# Substitutions in a nanobody directed at Cmr5

A phenylalanine was the only aromatic residue at the site addressed on Cmr5, a bacterial protein of type III-B CRISPR systems. The rest of this largely helical surface combined aliphatic side chains with polar and charged ones. All structures and binding effects described here were computed rather than measured, and they may be mistaken.

Target sequence: MRGANIHLKNSLDKISEKTNPDYRNSIKESISAVECVAKKISDNKNDSLGGALDKIKGKTKIHPALERGFKQIYGYTSDSDGIRHALEAETNCDFEDAKFMLVSCSAFINYLVSKANKANIILDK

Starting nanobody (VHH) sequence: QVQLQESGGGLVQAGGSLRLSCAASGNSSFINLMGWYRQAPGKEREFVAAILRTGISAYADSVKGRFTISRDNAKNTVYLQMNSLKPEDTAVYYCASGLGDYWGQGTQVTVSS

A model of the two together, with the target as the first chain:
């Protein structure tokens, strides 16, 4: 959890900077926070979030459409459909985009931690 | 609908301290990200501090080391402890949810030299 908290703090710092806010890198930090948590849950080094959701699905149901939505929004990926890749190509990120991603990623991390705890997955670092 | 009520403003000598409170009521699911802003006469409203539900916080450079944002999630209340106050801290202070989705009415802080 410490690594994810560092990323969330960096994201908040970047959105809050008075003279040079960096909305794109705020979003990247928010997604990196999710990736940190997903790596601690997942057995799959090539798809940390997918692997994390697979382990959680073994203990409780997640609707397939919801799972696909989570991966598209929060997934750390190099493919052309991932939000991180799309944001690297996009020049028009604004405050509302960064705020949405910060709040959403923070809430999704709480979701992942809560689900992992119910499955007795240890997330200590 | 979220309602925000600030309190704790007032007149204080330079070097003094004040603690602002912001009580949130209504749908608490909107208060994950809370913040304080301020507006001095003739200036634009400016960011002061923000805090996530987890306690992770950020500050404007002008207040780092002097101001501390905190929250009590059980009470839906956010605080701003203001120490080592300076005349340039004089402003109306606003509590905000989502960094501007909902605003309180504001509380006046006046720092005399």
């Amino acid at each position: 959890m410490r690594g994810a908290n560092i990323h969330l703090k960096n994201s908040l710092d970047k959105i809050s900077e008075k003279t040079n806010p960096d909305y794109r890198n705020s979003i990247k930090e928010s997604i990196s926070a999710v990736e940190c948590v997903a790596k601690k849950i997942s057995d799959n080094k090539n798809d940390s979030l997918g692997g994390a959701l697979d382990k959680i699905k073994g203990k409780t149901k997640i609707h397939p459409a919801l799972e696909r939505g989570f991966k598209q929004i929060y997934g750390y990926t190099s493919d052309s459909d991932g939000i991180r890749h799309a944001l690297e190509a996009e020049t028009n990120c604004d405050f509302e985009d960064a705020k949405f991603m910060l709040v959403s990623c923070s809430a999704f991390i709480n979701y992942l931690v809560s689900k992992a705890n119910k499955a007795n997955i240890i997330l200590d670092k | 609908q979220v309602q925000l009520q600030e309190s704790g403003g007032g007149l204080v000598q330079a070097g003094g301290s004040l603690r602002l409170s912001c009580a949130a009521s209504g749908n608490s699911s909107f208060i994950n990200l809370m913040g304080w802003y301020r507006q001095a006469p003739g200036k634009e409203r400016e960011f002061v501090a923000a805090i996530l539900r987890t306690g992770i916080s950020a500050y404007a450079d002008s207040v780092k080391g002097r101001f501390t944002i905190s929250r009590d999630n059980a009470k839906n209340t956010v605080y701003l402890q203001m120490n080592s106050l300076k005349p340039e801290d004089t402003a109306v202070y606003y509590c905000a949810s989502g960094l501007g989705d909902y605003w309180g009415q504001g509380t006046q802080v006046t720092v005399s030299s």

Both chains are numbered sequentially, without an antibody numbering scheme. Substitutions always refer to the nanobody, and each variant was compared with the parent sequence, the best design up to that point.

## L33H, L52I and I56T

In the L33H/L52I/I56T variant, predicted recognition of the target was far poorer, and no reliable complex emerged. In the parent, CDR1 residue L33 rested on target V103, while in CDR2, L52 met target L102 and I56 lay against target N5, L8 and K9. Introducing polarity and altered branching into these largely nonpolar contacts probably disrupted their fit.

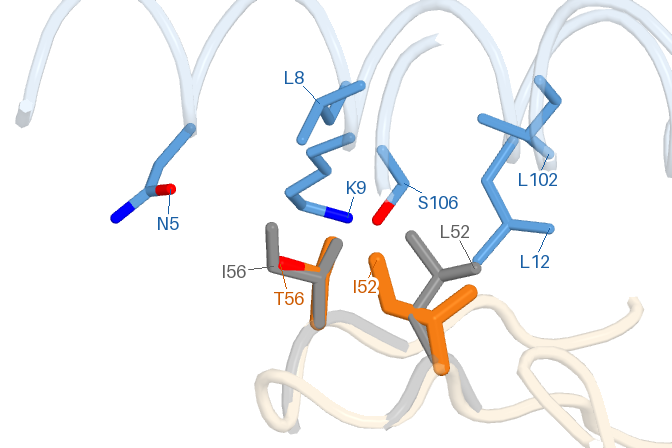
I56T and L52I overlaid on the parent pose near target L8, K9 and L102, with old side chains gray, new ones orange and target residues blue. Dashes in these pictures mark polar contacts in a single prediction; only those that persist from model to model count as bonds in the text.

## L33V, I56P and G98S

Checked in silico, L33V with I56P and G98S looked about equal to the parent. V33 only grazed target V103, P56 kept target N5 and K9 but lost L8, and S98 in CDR3 gave up a backbone hydrogen bond to target K99. New contacts, including nanobody L52 with target L8, may have compensated.

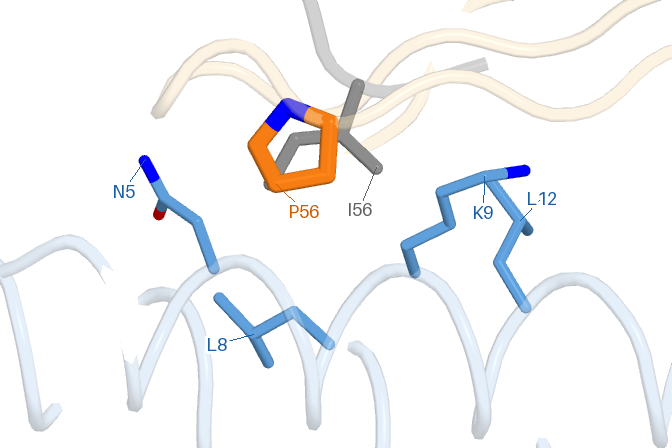
I56P beside target N5, L8, K9 and L12.

## N32Q, I56Y and L99N

The predicted binding outcome for N32Q, I56Y and L99N was a large loss, with no dependable placement. Previously, N32 in CDR1 touched target V103 and L99 in CDR3 touched target F95. Asparagine offered less nonpolar surface to that ring, and tyrosine may have crowded position 56.

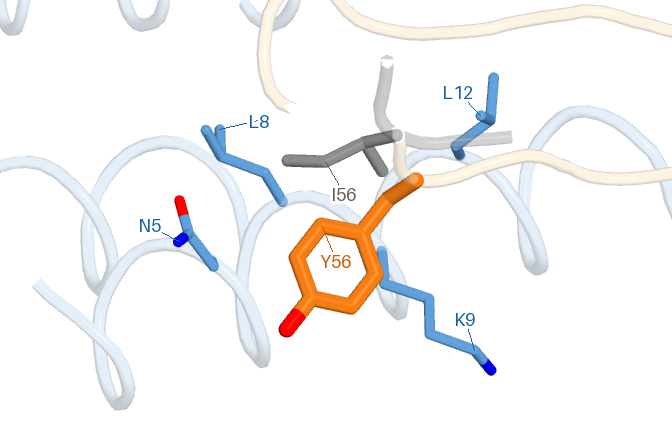
I56Y with target N5, L8, K9 and L12.

## N32D and L52R

In the N32D/L52R variant, modelled recognition was much weaker, and the orientation was unresolved. Both substitutions put charges where neutral residues had met target V103 and L102, and shielding charges from water there would probably be costly.

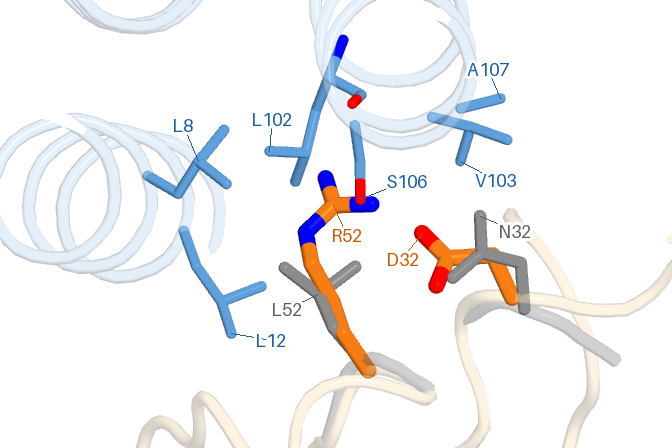
L52R and N32D superimposed on the parent pose near target L8, L102 and V103.

## L52R and L99Y

L52R paired with L99Y looked like a severe downgrade in silico, yielding no credible complex. The leucines that had met target L102 and F95 were both replaced by larger, more polar residues. The recurrence of L52R cast suspicion on arginine without clearing tyrosine.

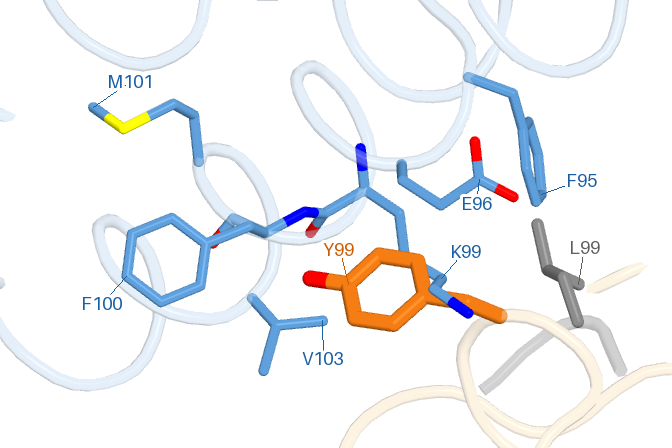
L99Y laid onto the parent pose near target F95, K99 and V103.

## N32Q, A58S and G98N

For N32Q, A58S and G98N, the computed outcome was a gain. The longer Q32 retained target V103, reached A107 and hydrogen-bonded to S106 and N110. In CDR2, S58 preserved alanine's contacts with target L12 and D13 and added a hydrogen bond to D13. N98 exchanged the backbone bond to target K99 for contact with V103.

Nearby, nanobody L33 reached target L12, and nanobody L99 reached target I15. Adding polar partners while retaining nonpolar contact plausibly explained the gain, though no substitution was isolated. This variant became the parent sequence.

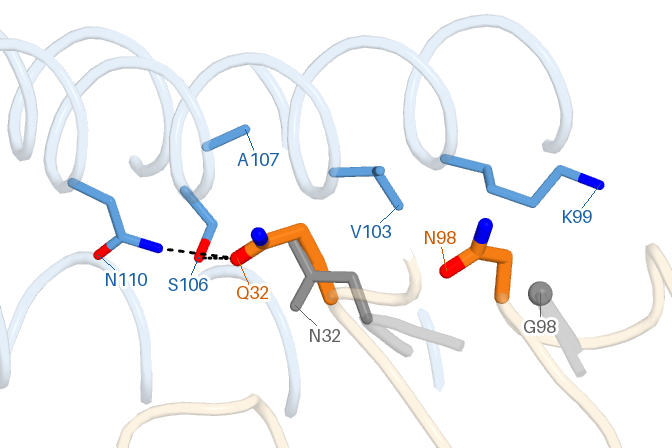
N32Q and G98N with target K99, V103, S106, A107 and N110.

## L52E, S57A and L99F

In the L52E/S57A/L99F variant, predicted recognition was far poorer. F99 extended leucine's contacts with target I15 and F95 to L12, K99 and L102, and A57 in CDR2 kept serine's backbone bond to target K9. E52 hydrogen-bonded to target S106, where leucine had brushed L8 and S106. That bond may not have repaid the cost of placing a carboxylate beside target leucines.

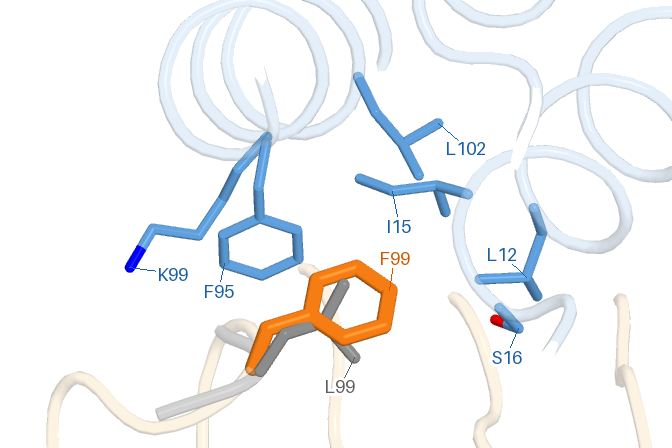
L99F among target L12, I15, F95, K99 and L102.

## L33K, I56T and D101N

Evaluated in silico, L33K, I56T and D101N appeared strongly detrimental, leaving the pose undetermined. Lysine brought charge to a position touching target L12, threonine reduced the nonpolar surface facing target L8, and asparagine could not sustain the salt bridge from D101 in CDR3 to target K99. Any of these could have contributed.

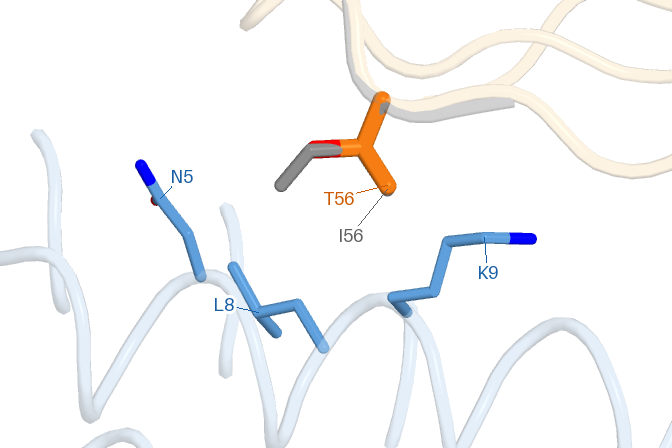
I56T overlaid on the parent pose beside target N5, L8 and K9.

## S57V and S58W

The modelled outcome for S57V and S58W was a heavy loss, without a trustworthy pose. S57 had bonded to target K9 through its backbone, and S58 had sat against target L12 and D13. Tryptophan was probably too large for that space, although branching at position 57 may also have interfered.

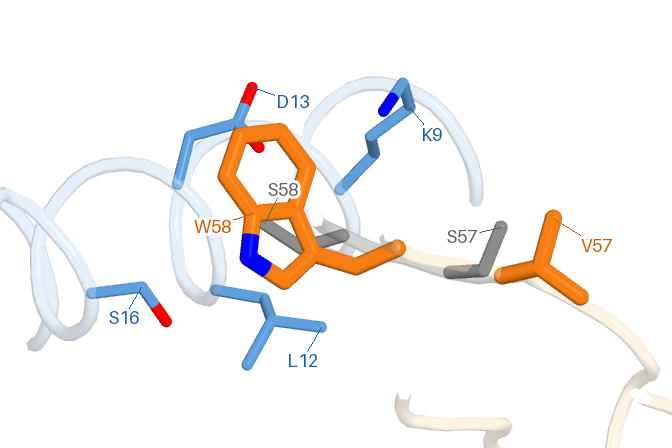
S58W and S57V near target K9, L12, D13 and S16.

## I56Y, S58Y and L99R

In the I56Y/S58Y/L99R variant, computed recognition deteriorated sharply, and no convincing arrangement was found. The tyrosines added bulk along the helix carrying target L8, L12 and D13. Arginine brought positive charge to the patch formed by target I15 and F95, close to K99, making both crowding and repulsion plausible.

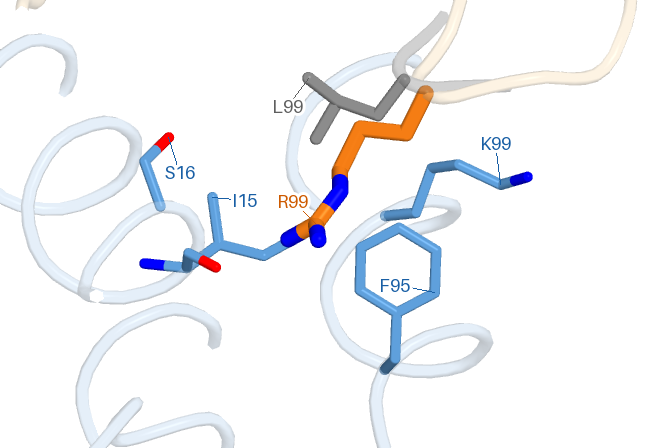
L99R laid onto the parent pose near target I15, S16, F95 and K99.

## L33Y and I56S

In silico, L33Y with I56S looked like a downgrade. Y33 expanded leucine's contact with target L12 to L102, V103 and S106, hydrogen-bonding to the last. However, S56 lost target L8 and scarcely reached N5 and K9. Nanobody S57 also lost its bond to target K9, and nanobody L99 left target F95. These losses apparently outweighed the additions.

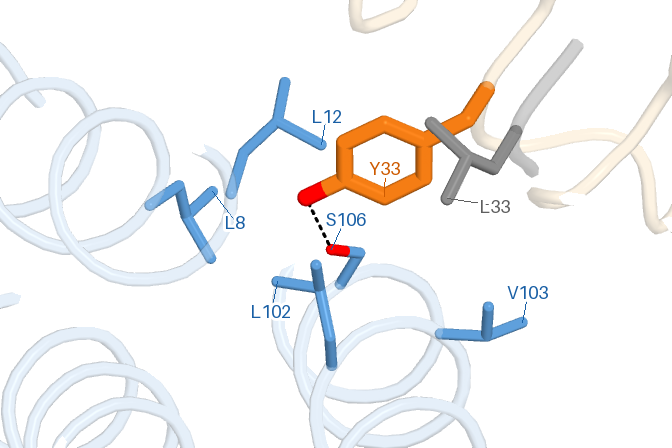
L33Y among target L8, L12, L102, V103 and S106.

## T54L, N98S and D101Y

Relative to the parent sequence, the predicted outcome for T54L, N98S and D101Y was a loss. L54 in CDR2 lay more firmly against target N110 than threonine had, and S98 traded target V103 for a backbone bond to K99. Y101 made no persistent contact, so removal of the salt bridge to target K99 was a likely cause.

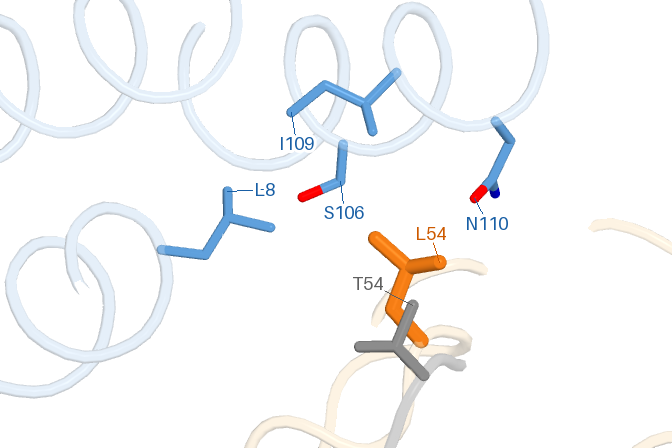
T54L beside target L8, S106, I109 and N110.

## A50L, L52M and L99Y

In the A50L/L52M/L99Y variant, modelled recognition was far poorer, with no settled binding mode. A50 in CDR2 had only skimmed target L12, and leucine may have overfilled that gap. The effects of methionine near target L8 and tyrosine near target I15 and F95 could not be separated from it.

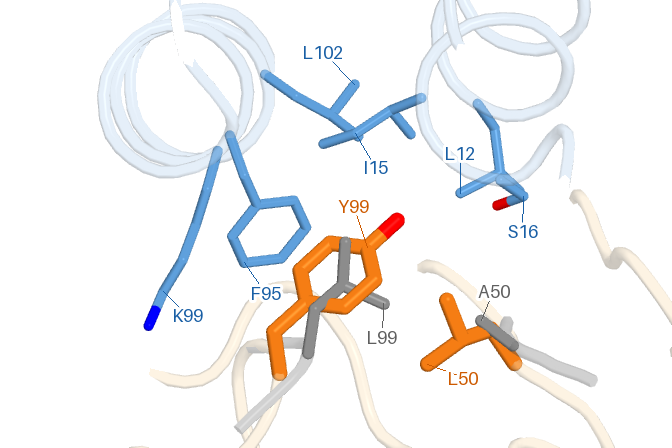
L99Y and A50L with target L12, I15, F95 and L102.

## T54S, S58G and D101Y

Checked computationally, T54S, S58G and D101Y looked like a major downgrade. S54 lost threonine's marginal contact with target N110. G58 withdrew almost entirely from target L12 and D13, forfeiting the hydrogen bond, and Y101 again lacked the bridge to target K99. Stripping polar anchors from both CDR2 and CDR3 probably accounted for the decline.

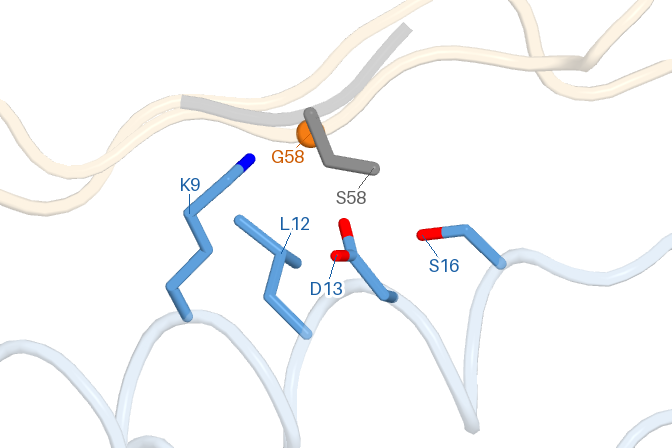
S58G facing target K9, L12, D13 and S16.

## T54Q, S57A and L99F

The predicted binding outcome for T54Q, S57A and L99F was a gain. Where threonine had hardly reached target N110, Q54 hydrogen-bonded to it and to both the side chain and backbone of S106. A57 retained the backbone bond to target K9. F99 kept target I15 and F95 and added K99, to which nanobody N98 now formed a backbone bond.

S57A and L99F had fared much worse alongside L52E, so the difference lay in keeping L52, gaining Q54, or both. This variant became the parent sequence.

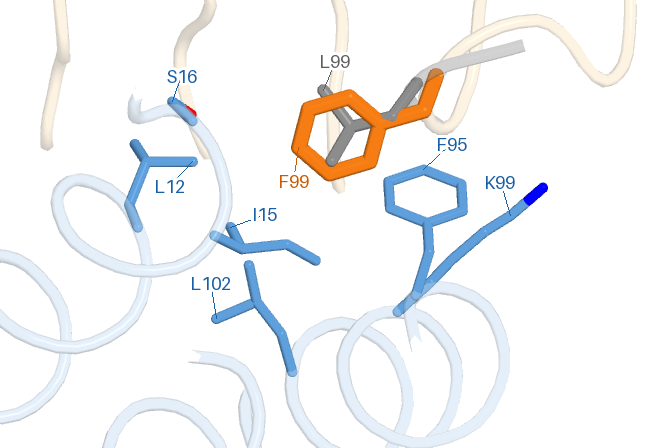
L99F with target I15, F95, K99 and neighbouring residues.

## F30G and I56V

In the F30G/I56V variant, recognition was predicted to be better. Position 30 in CDR1 made no lasting contact before or after, and V56 preserved isoleucine's contacts with target N5, L8 and K9. Nanobody Q32 now also rested against target S106, and nanobody Q54 against target L8. The loops may have settled closer, but the substituted residues' own contacts did not explain the gain. Both substitutions entered the parent sequence.

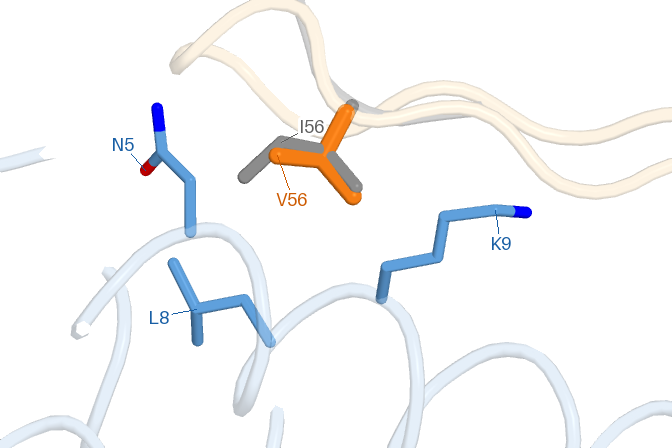
I56V against target N5, L8 and K9.

## L52V, R53K and F99Y

Tested in silico, L52V, R53K and F99Y looked like a downgrade. V52 touched target L12 instead of L8 and L102, while K53 in CDR2, like arginine, merely brushed target N110. Y99 kept phenylalanine's contacts and added a hydrogen bond to target S16. That bond apparently could not offset the shortened side chain at 52 and the separation of nanobody L33 from target L12.

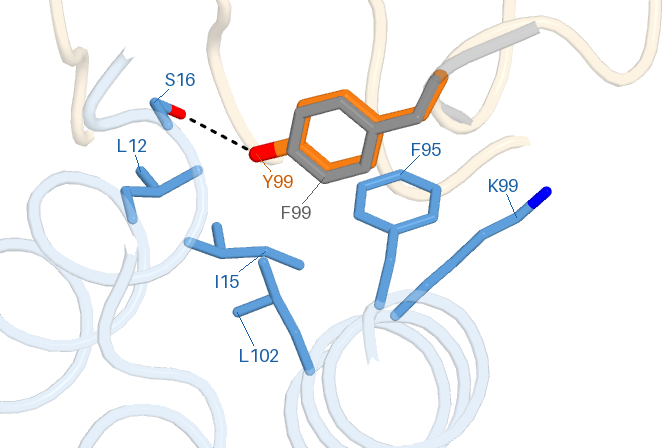
F99Y near target I15, S16, F95 and K99.

## G30F, L52R and Q54D

For G30F, L52R and Q54D, the computed outcome was a large loss, and no reliable pose remained. Besides the restored phenylalanine, the variant placed arginine where leucine had spanned target L8 and L102. Aspartate, shorter than glutamine and lacking its amide donor, was unlikely to reproduce the bonds to target S106 and N110.

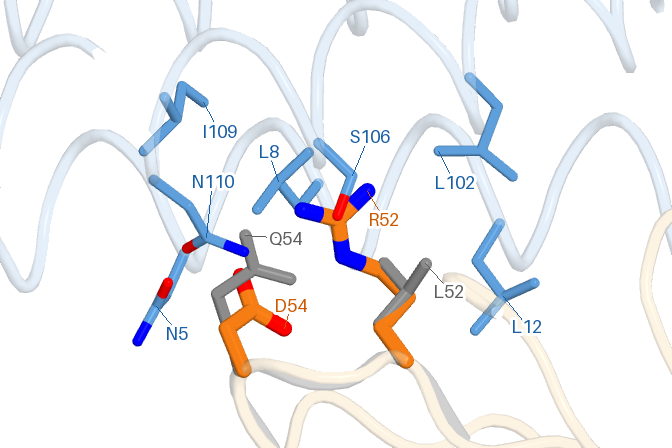
L52R and Q54D superimposed on the parent pose near target L8, L102, S106 and N110.

## L33I and L52M

In the L33I/L52M variant, predicted recognition was essentially intact. I33 touched target L102 instead of L12, while M52 retained target L8 and L102 and added L12. Exchanging similar nonpolar residues seemed simply to redistribute coverage, and it showed that methionine could be accommodated in this setting. The parent sequence was retained.

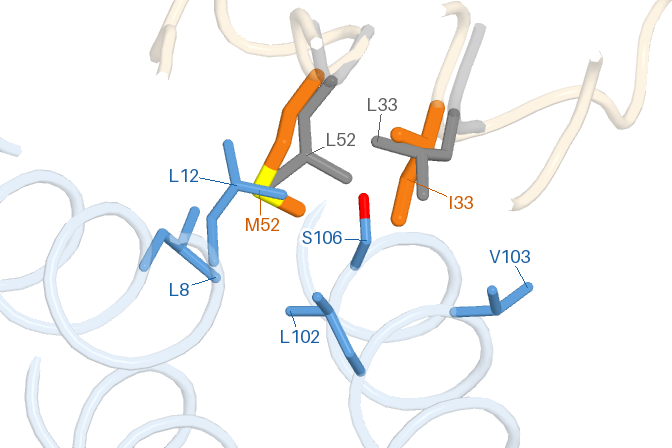
L52M and L33I among target L8, L12, L102, V103 and S106.

## The resulting design

The best design carried F30G, N32Q, T54Q, I56V, S57A, A58S, G98N and L99F. It was predicted to bind far better than the starting nanobody, with a confidently modelled interface.

Final sequence: QVQLQESGGGLVQAGGSLRLSCAASGNSSGIQLMGWYRQAPGKEREFVAAILRQGVASYADSVKGRFTISRDNAKNTVYLQMNSLKPEDTAVYYCASNFGDYWGQGTQVTVSS

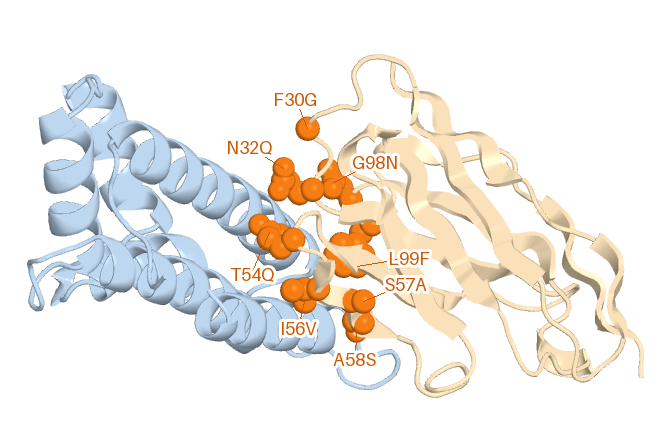
The whole final complex, with the target pale blue, the nanobody pale orange and side chains differing from the start as orange spheres.

## What the predictions favored

The predictions favored aliphatic side chains over target L8, L12 and L102: leucine at nanobody positions 33 and 52, or isoleucine and methionine together, with a compact valine at 56. Phenylalanine at 99 suited target I15, F95 and K99. Around this core, they favored glutamines at 32 and 54 that reached target S106 and N110, a small serine at 58 for target D13, and aspartate at 101 for target K99.

Backbone bonds from positions 57 and 98 to target K9 and K99 completed the loop contacts. In the framework, F47 rested on target S16 and E46 paired with target K18, although D61 remained near the like-charged target E17.

Features to avoid were charge at 33 or 52, polar residues at 56, aromatic bulk at 56 or 58, tyrosine, asparagine or arginine at 99, and loss of the acid at 101. Because substitutions were always made in combination, these preferences remained inferences. Overall, the predictions favored added hydrogen bonds when the nonpolar contacts and the salt bridge to target K99 were preserved.